# A nanobody against the FKBP-type domain of trigger factor

A phenylalanine on a β-strand marked this site, offering its aromatic ring to the binder's CDR2 loop. It belonged to the target, the FKBP-type PPIase domain of trigger factor from Trichlorobacter lovleyi, and the binder was a 125-residue nanobody (VHH). All structures and binding outcomes here were computed predictions, and none came from an assay.

Target sequence: GMVLTVDFSFAVPGYPEEETSGKDASVEVGNGRLLPGLEEGLIGMALGETKDITVTMPDDNPNKELAGKPGVFTVTLKEIKKKELP

Starting nanobody: EVQLVESGGRLVRTGGSLRLSCAASGYTSSNYNMGWFRQAPGKEREVVAAIHIGLGATWYADSVKGRFTISRDNAKNTVYLQMNSLKPEDTAVYYCARVRMNKDGRYVPEYAAYWGQGTQVTVSS

Backbone model:
């Protein structure tokens, strides 16, 4: 897998209390832990690119009002590192 | 409403390891940051590490980078802080909270909510 350094924001349209962000955060790709669609959106990003990645909130979301709703990650890719194999 | 409960704090020797847990109850979502903070005697509360629940993105303060690891178990609605190579300077009450970045891109106590009760970590020589 790879480890990405990103700035990000996340929003669910119509639900301002769900908005969040992070800066200089590390994200591991290829371990199956990302929301559906998010990993695919991150793969292929270029260094320095900012991309909006829309995901569908999972059906098993504890808040049933959010299940199935679109969420938008705005991600800026700052660094790519290869995770060392065990 | 969200309620956070920290556990796992105890006395350990310098160089030792300890894992803290932050169990969440009530509503949780995949779209917020959880942070670990600490407050040493006579000091202000400071952020130690943060994790975005949905993205899994992590951030660490320089003072703990390489020694502490934040993680989450989604099935248990629990966030962990694995603390290795502990030093006396790590002695503090550790708190978890739902946290947002301020406009300067920093995690500060003023942008945190749903504070747990805290768990004492004491690192002896």
């Amino acid at each position: 897998g790879m480890v990405l350094t990103v700035d990000f924001s996340f929003a669910v349209p119509g639900y301002p209390e769900e908005e969040t962000s992070g800066k200089d955060a590390s994200v591991e790709v290829g371990n199956g832990r990302l929301l559906p669609g998010l990993e695919e959106g991150l793969i292929g990003m270029a260094l320095g690119e900012t991309k909006d990645i829309t995901v569908t909130m999972p059906d098993d979301n504890p808040n049933k009002e959010l299940a199935g709703k679109p969420g938008v990650f705005t991600v800026t890719l700052k660094e790519i590192k290869k995770k060392e194999l065990p | 409403e969200v309620q956070l409960v920290e556990s796992g704090g105890r006395l350990v020797r310098t160089g030792g390891s300890l894992r803290l847990s932050c169990a969440a109850s009530g509503y949780t979502s995949s779209n917020y940051n959880m942070g670990w903070f600490r407050q040493a005697p006579g000091k202000e509360r400071e952020v130690v590490a943060a994790i975005h629940i949905g993205l899994g993105a992590t951030w660490y303060a320089d003072s703990v980078k390489g020694r502490f690891t934040i993680s989450r178990d989604n099935a248990k609605n629990t966030v962990y802080l694995q603390m290795n190579s502990l030093k006396p300077e790590d002695t503090a009450v550790y708190y978890c909270a739902r946290v947002r970045m301020n406009k300067d891109g920093r995690y500060v106590p003023e942008y945190a909510a749903y504070w747990g009760q805290g768990t004492q970590v004491t690192v002896s020589s």

Numbering ran sequentially along each chain and followed no antibody scheme. In the starting model, CDR2 lay against that phenylalanine, Phe8, and a hydrophobic patch including target Val27, Leu38 and Phe73. CDR1 hydrogen-bonded to target Glu18, Thr20 and Ser21, while CDR3 met the stretch from Glu19 to Lys23. Each mutant was made from, and compared with, the best design so far, called the parent sequence.

## CDR2 at the hydrophobic patch

Leu55Gly removed a binder side chain that rested against target Phe8, Val27, Leu38 and Phe73. The mutant's predicted engagement with the target faded, and leucine stayed. No reliable pose emerged, but this parent probably depended on the leucine to cover the nonpolar patch.

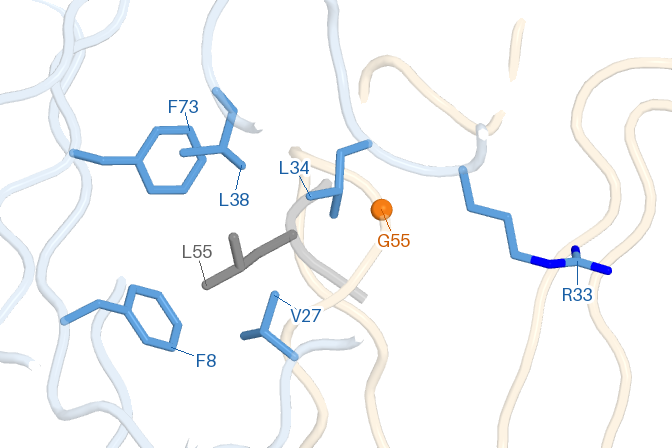
Leu55Gly, with the old side chain in gray, the new residue in orange and target residues, including Phe8, Val27, Leu38 and Phe73, in blue. Here and below, any dashes link polar atoms that lie close in one sampled model; the discussion ignores those that don't recur across predictions.

Leu55Val put a shorter, β-branched residue in place of the same patch-covering leucine. Relative to the parent sequence, computed binding deteriorated, and the substitution was dropped. The mutant could not be placed with confidence. Hydrophobic character alone was apparently insufficient in this background, perhaps because valine lacked the reach.

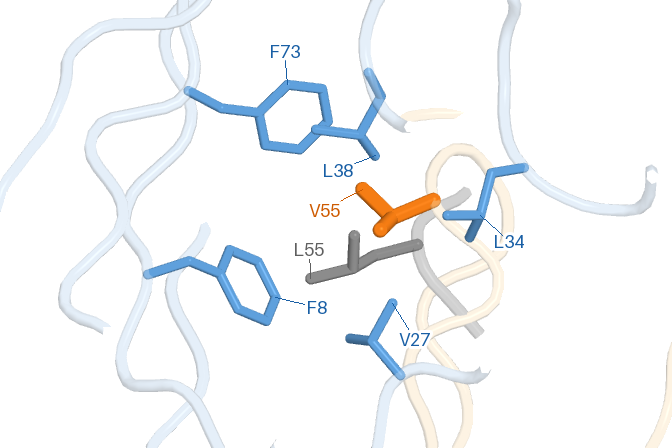
Leu55Val beside target Phe8, Val27, Leu34, Leu38 and Phe73.

## CDR3 at the acidic loop

Arg100Leu replaced a binder arginine that hydrogen-bonded to the backbone of target Glu19. The prediction was for weaker binding, so arginine remained. The bound arrangement was uncertain. A leucine side chain cannot donate a hydrogen bond, and losing a positive charge near the target's run of glutamates may also have mattered.

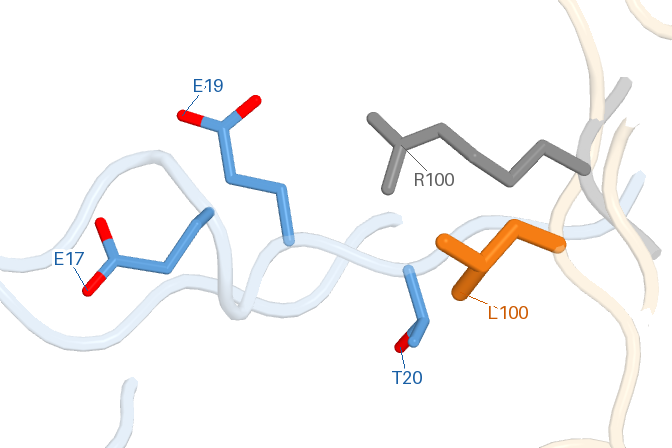
Arg100Leu beside target Glu17, Glu19 and Thr20.

## CDR2 along the target strand

Thr58Glu changed a binder residue whose backbone was hydrogen-bonded to the backbone of target Ser26. Modelled engagement intensified, and this mutant became the parent sequence. Glu58 kept the backbone bond, while binder Tyr27 lost its hydrogen bond to target Glu18 and binder His52 stopped packing against target Thr20. These contacts did not explain the gain.

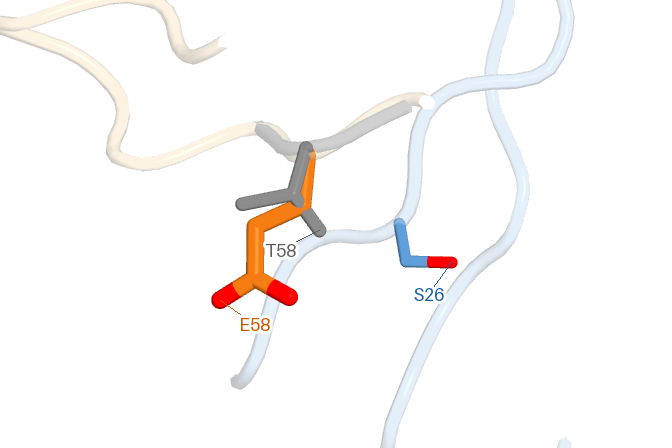
Thr58Glu beside target Ser26.

## The flanks of CDR1

Tyr27Trp enlarged a binder ring that now lay against target Pro62 and Asn63 and hydrogen-bonded to the Asn63 backbone. Predicted binding persisted about unchanged, and the parent was retained. Tryptophan kept only the Pro62 contact, suggesting that the Asn63 interactions were worth little or that the larger ring made up for them.

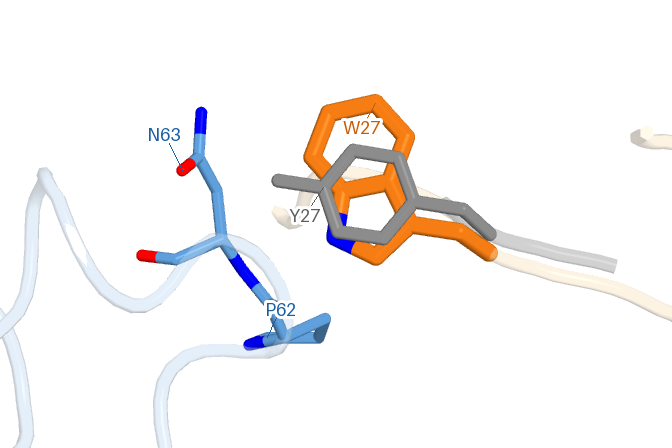
Tyr27Trp beside target Pro62 and Asn63.

Asn33Thr shortened a binder residue that hydrogen-bonded to the backbone of target Ser21. Binding was computed to weaken, and asparagine stayed. Threonine only grazed target Thr20 and Ser21. It was probably too short to maintain a bond that was useful in this particular parent.

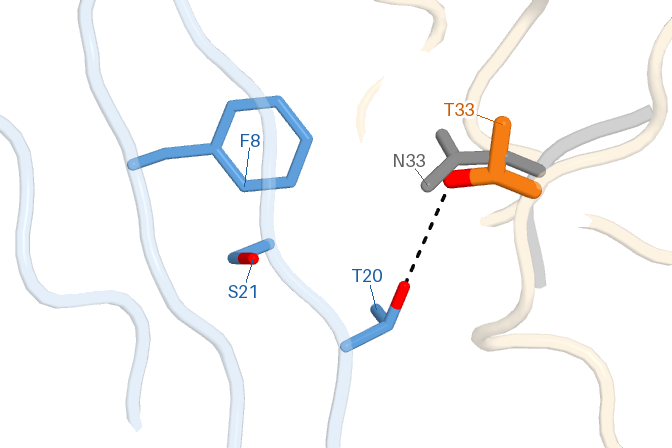
Asn33Thr beside target Phe8, Thr20 and Ser21.

## Packing surfaces of CDR2 and CDR3

Leu55Tyr introduced an aromatic ring where the binder's leucine met target Phe8, Val27, Leu38 and Phe73. Predicted engagement faded sharply, and the mutant was discarded. The model gave no dependable pose. A long, rigid side chain plausibly crowded a space that accommodated leucine.

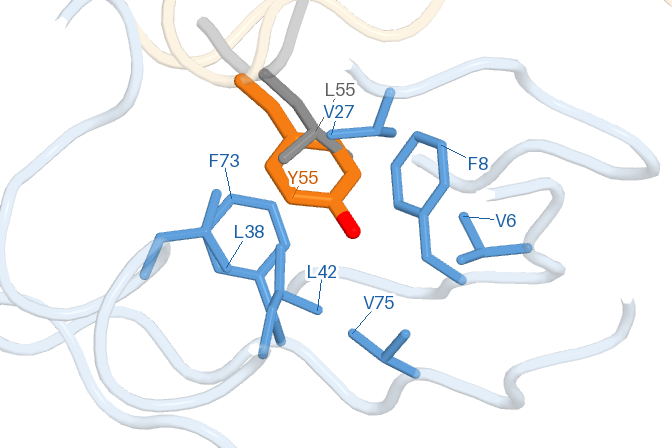
Leu55Tyr among target residues including Phe8, Val27, Leu38, Leu42 and Phe73.

Met101Leu altered a CDR3 residue that leaned on target Gly22 and Lys23. Relative to the parent sequence, modelled binding improved, and the substitution was carried forward. Leu101 lay against target Ser21 and Gly22. Being more compact and less flexible than methionine, it may have settled onto this strand at a lower cost in conformational freedom.

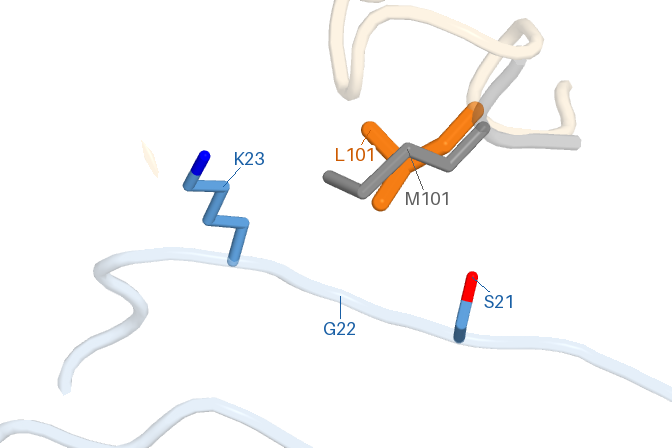
Met101Leu beside target Ser21, Gly22 and Lys23.

Gly54Leu added a side chain to a CDR2 position that only brushed target Leu35 and Leu38. The prediction was for stronger binding, and Leu54 joined the parent sequence. It packed against target Phe10, Leu35, Met57 and Pro58. The gain most likely came from burying nonpolar surface that glycine had left uncovered.

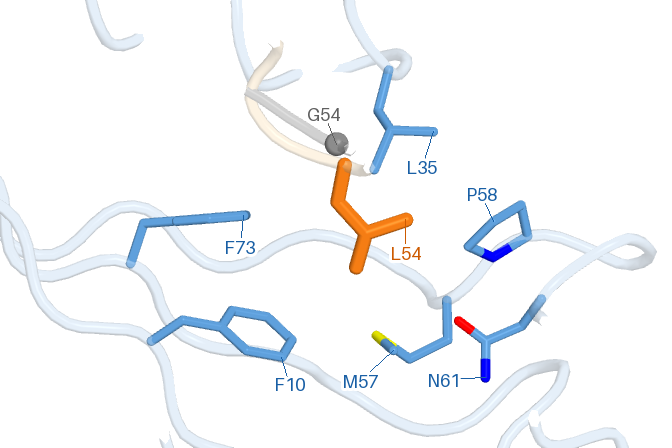
Gly54Leu among target residues including Phe10, Leu35, Met57 and Pro58.

Ile53Ser made the neighbouring binder residue, which had no lasting contact with the target, small and polar. Computed engagement intensified, and Ser53 was kept. Serine had no stable target partner either, but binder Ser30 gained packing against target Asn61, while binder Leu54 lost its contact with target Met57. The benefit was presumably indirect, perhaps through a change in how CDR1 and CDR2 sat together.

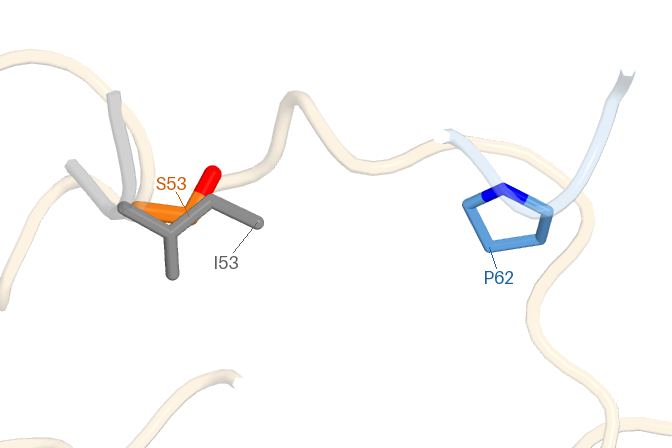
Ile53Ser shown with target Pro62.

His52Val removed a binder ring that touched target Phe8 and Phe73 and hydrogen-bonded to Thr20. Predicted binding deteriorated greatly, so histidine remained. Valine held only the Phe8 contact, and binder Ser29 and Ser30 lost their bonds to target Glu18 and Asn61. New contacts, including a salt bridge from binder Arg98 to target Glu19, did not compensate. Histidine probably suited this spot because it could pack against aromatic rings while bonding to a polar neighbour.

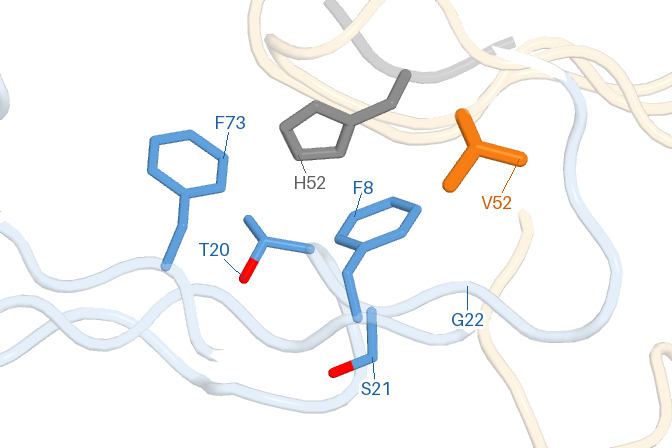
His52Val beside target Phe8, Thr20, Ser21, Gly22 and Phe73.

Leu55Ser placed a small polar residue where the binder's leucine still covered target Phe8, Val27, Leu38 and Phe73. Binding was computed to be about the same, and the parent kept leucine. Serine touched only Phe73, while binder Leu54 regained target Met57. Leu54, absent when glycine and valine were tried, may have made a small residue tolerable here, although serine was never tested in the earlier background.

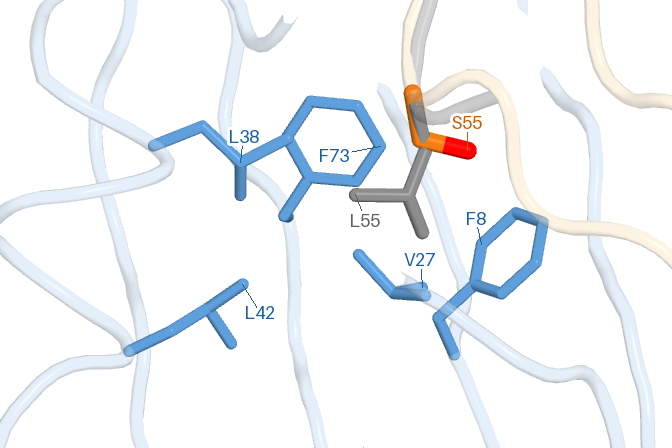
Leu55Ser beside target Phe8, Val27, Leu38, Leu42 and Phe73.

## CDR1 at target Glu18

Ser29Ala took the hydroxyl from a binder serine that hydrogen-bonded to target Glu18. Modelled engagement fell steeply, and serine stayed. No trustworthy pose was found. So large an effect from so small a change suggested that the bond to the glutamate helped anchor CDR1.

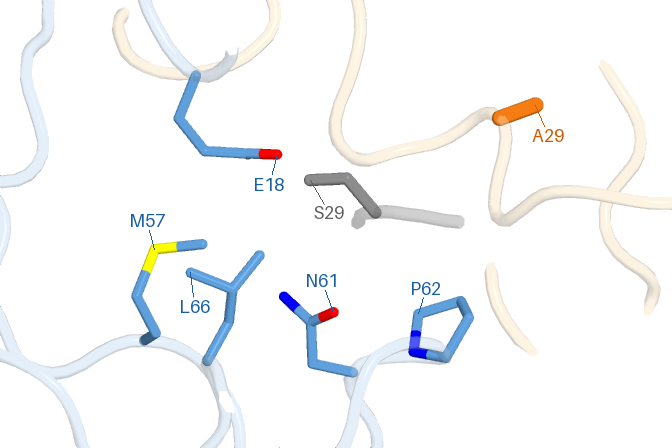
Ser29Ala laid onto the parent's pose, with target Glu18, Met57, Asn61, Pro62 and Leu66.

Ser29His exchanged that same partner of target Glu18 for a larger residue also capable of hydrogen bonding. Relative to the parent sequence, predicted binding deteriorated severely, and the mutant was set aside. Its placement was uncertain, but the ring may have been too bulky to reproduce serine's short-range geometry.

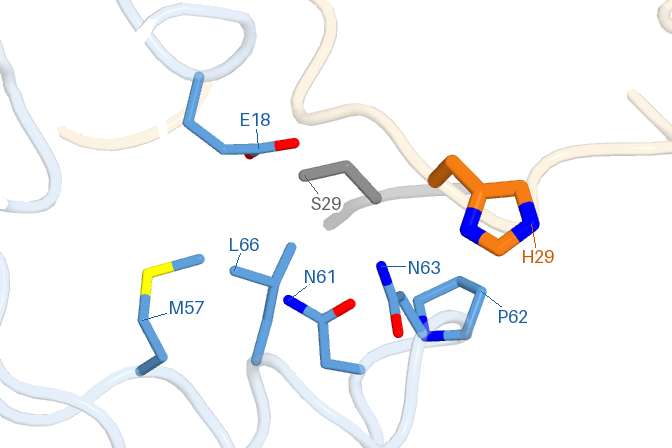
Ser29His laid onto the parent's pose, with target residues including Glu18, Asn61, Pro62 and Asn63.

## Polar contacts of CDR2 and CDR1

Glu58Asp kept the charge but shortened the binder residue paired, backbone to backbone, with target Ser26. The prediction was for far weaker binding, so glutamate remained. The backbone bond survived, but binder Ala57 came away from target Phe8, and binder Asn31 lost its packing and hydrogen bond with target Thr20. Aspartate generally favours strand geometry less than glutamate or threonine does, which may have disturbed the seating of CDR2.

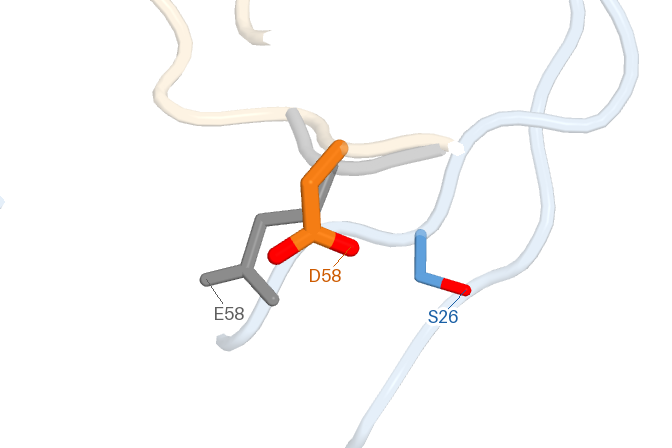
Glu58Asp beside target Ser26.

Asn31Tyr enlarged a binder residue that nestled against target Phe10 and Thr20 and hydrogen-bonded to Thr20 and the Glu18 backbone. Computed engagement dropped heavily, and asparagine was retained. The pose shifted, with tyrosine lying against target Pro62 and Asn63 and bonding to the Asn63 backbone. Binder Ser29 and Ser30 lost their hold on target Glu18 and Asn61. The ring probably could not fit the asparagine's niche and displaced the surrounding network.

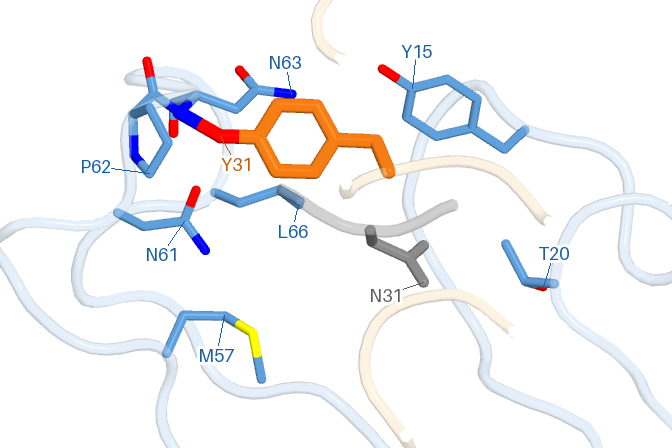
Asn31Tyr among target residues including Thr20, Asn61, Pro62 and Asn63.

Asn33Thr was tried again in the updated parent, where the binder's asparagine still bonded to the backbone of target Ser21. Predicted binding held about steady, and the parent was unchanged. Threonine scarcely reached Ser21, and binder Trp59 lost contact with target Asp24. However, binder Ser30 gained a backbone hydrogen bond to target Asn61, and binder Leu54 reached target Met57. These gains may have offset the cost seen in the earlier background.

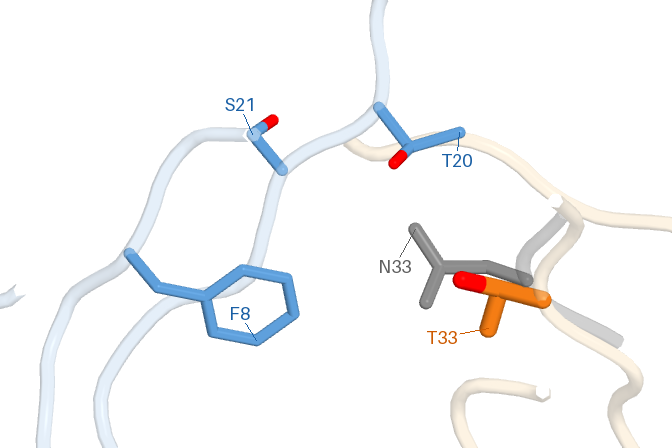
Asn33Thr shown with target Phe8, Thr20 and Ser21.

Ser29Leu put a larger, nonpolar side chain in place of the binder serine bonded to target Glu18. Binding was computed to be far weaker, and the substitution was dropped. The model settled on no convincing pose. As with alanine and histidine, the likely cause was the loss of a small, well-placed hydroxyl.

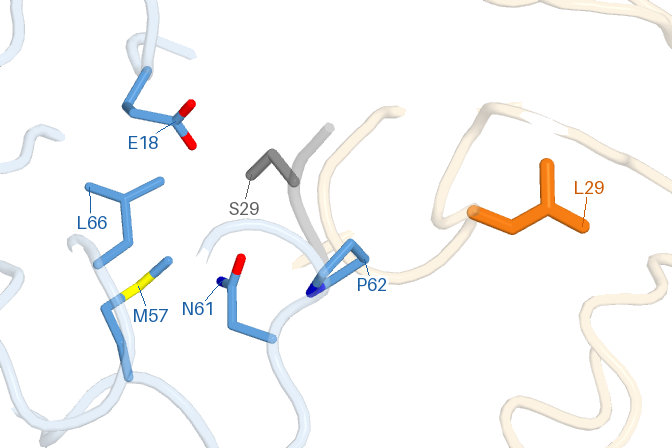
Ser29Leu laid onto the parent's pose, with target Glu18, Met57, Asn61, Pro62 and Leu66.

## The whole interface

The best design was Ile53Ser + Gly54Leu + Thr58Glu + Met101Leu. It was predicted to bind far better than the starting nanobody, and its interface was modelled with confidence.

Final nanobody: EVQLVESGGRLVRTGGSLRLSCAASGYTSSNYNMGWFRQAPGKEREVVAAIHSLLGAEWYADSVKGRFTISRDNAKNTVYLQMNSLKPEDTAVYYCARVRLNKDGRYVPEYAAYWGQGTQVTVSS

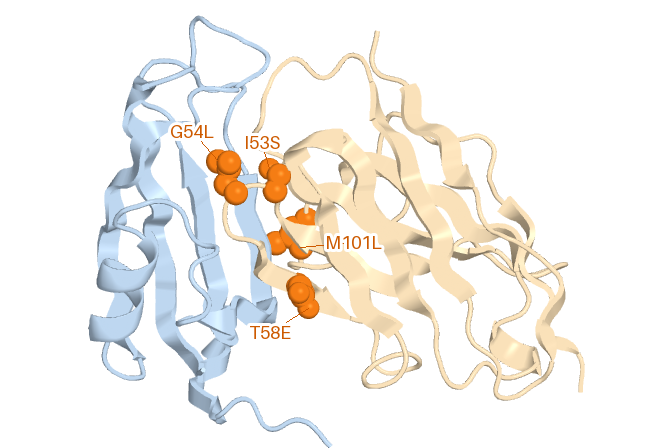
The final complex, with the target in pale blue, the binder in pale orange and the side chains that differ from the start as orange spheres.

The predictions favoured aliphatic side chains of moderate size on the target's hydrophobic patch: binder Leu54 against Phe10, Leu35 and Pro58, and binder Leu55 against Phe8, Val27, Leu38 and Phe73. Position 55 tolerated serine in a parent carrying Leu54, but no replacement improved on leucine. At the patch's border, binder His52 supplied both a flat ring and a hydrogen bond to target Thr20.

In CDR1, the predictions favoured small polar residues, especially Ser29 facing target Glu18 and Asn31 bridging the Glu18 backbone and Thr20. Position 27 accepted another aromatic residue, and the value of Asn33 depended on the background. Elsewhere, the binder fared best with serine at 53, glutamate at 58 along target Ser26, arginine at 100 by the acidic loop, and leucine at 101 over target Ser21 and Gly22.

The substitutions to avoid most, by these predictions, were tyrosine at binder position 31 or 55, valine at 52, aspartate at 58, and every tested replacement of Ser29.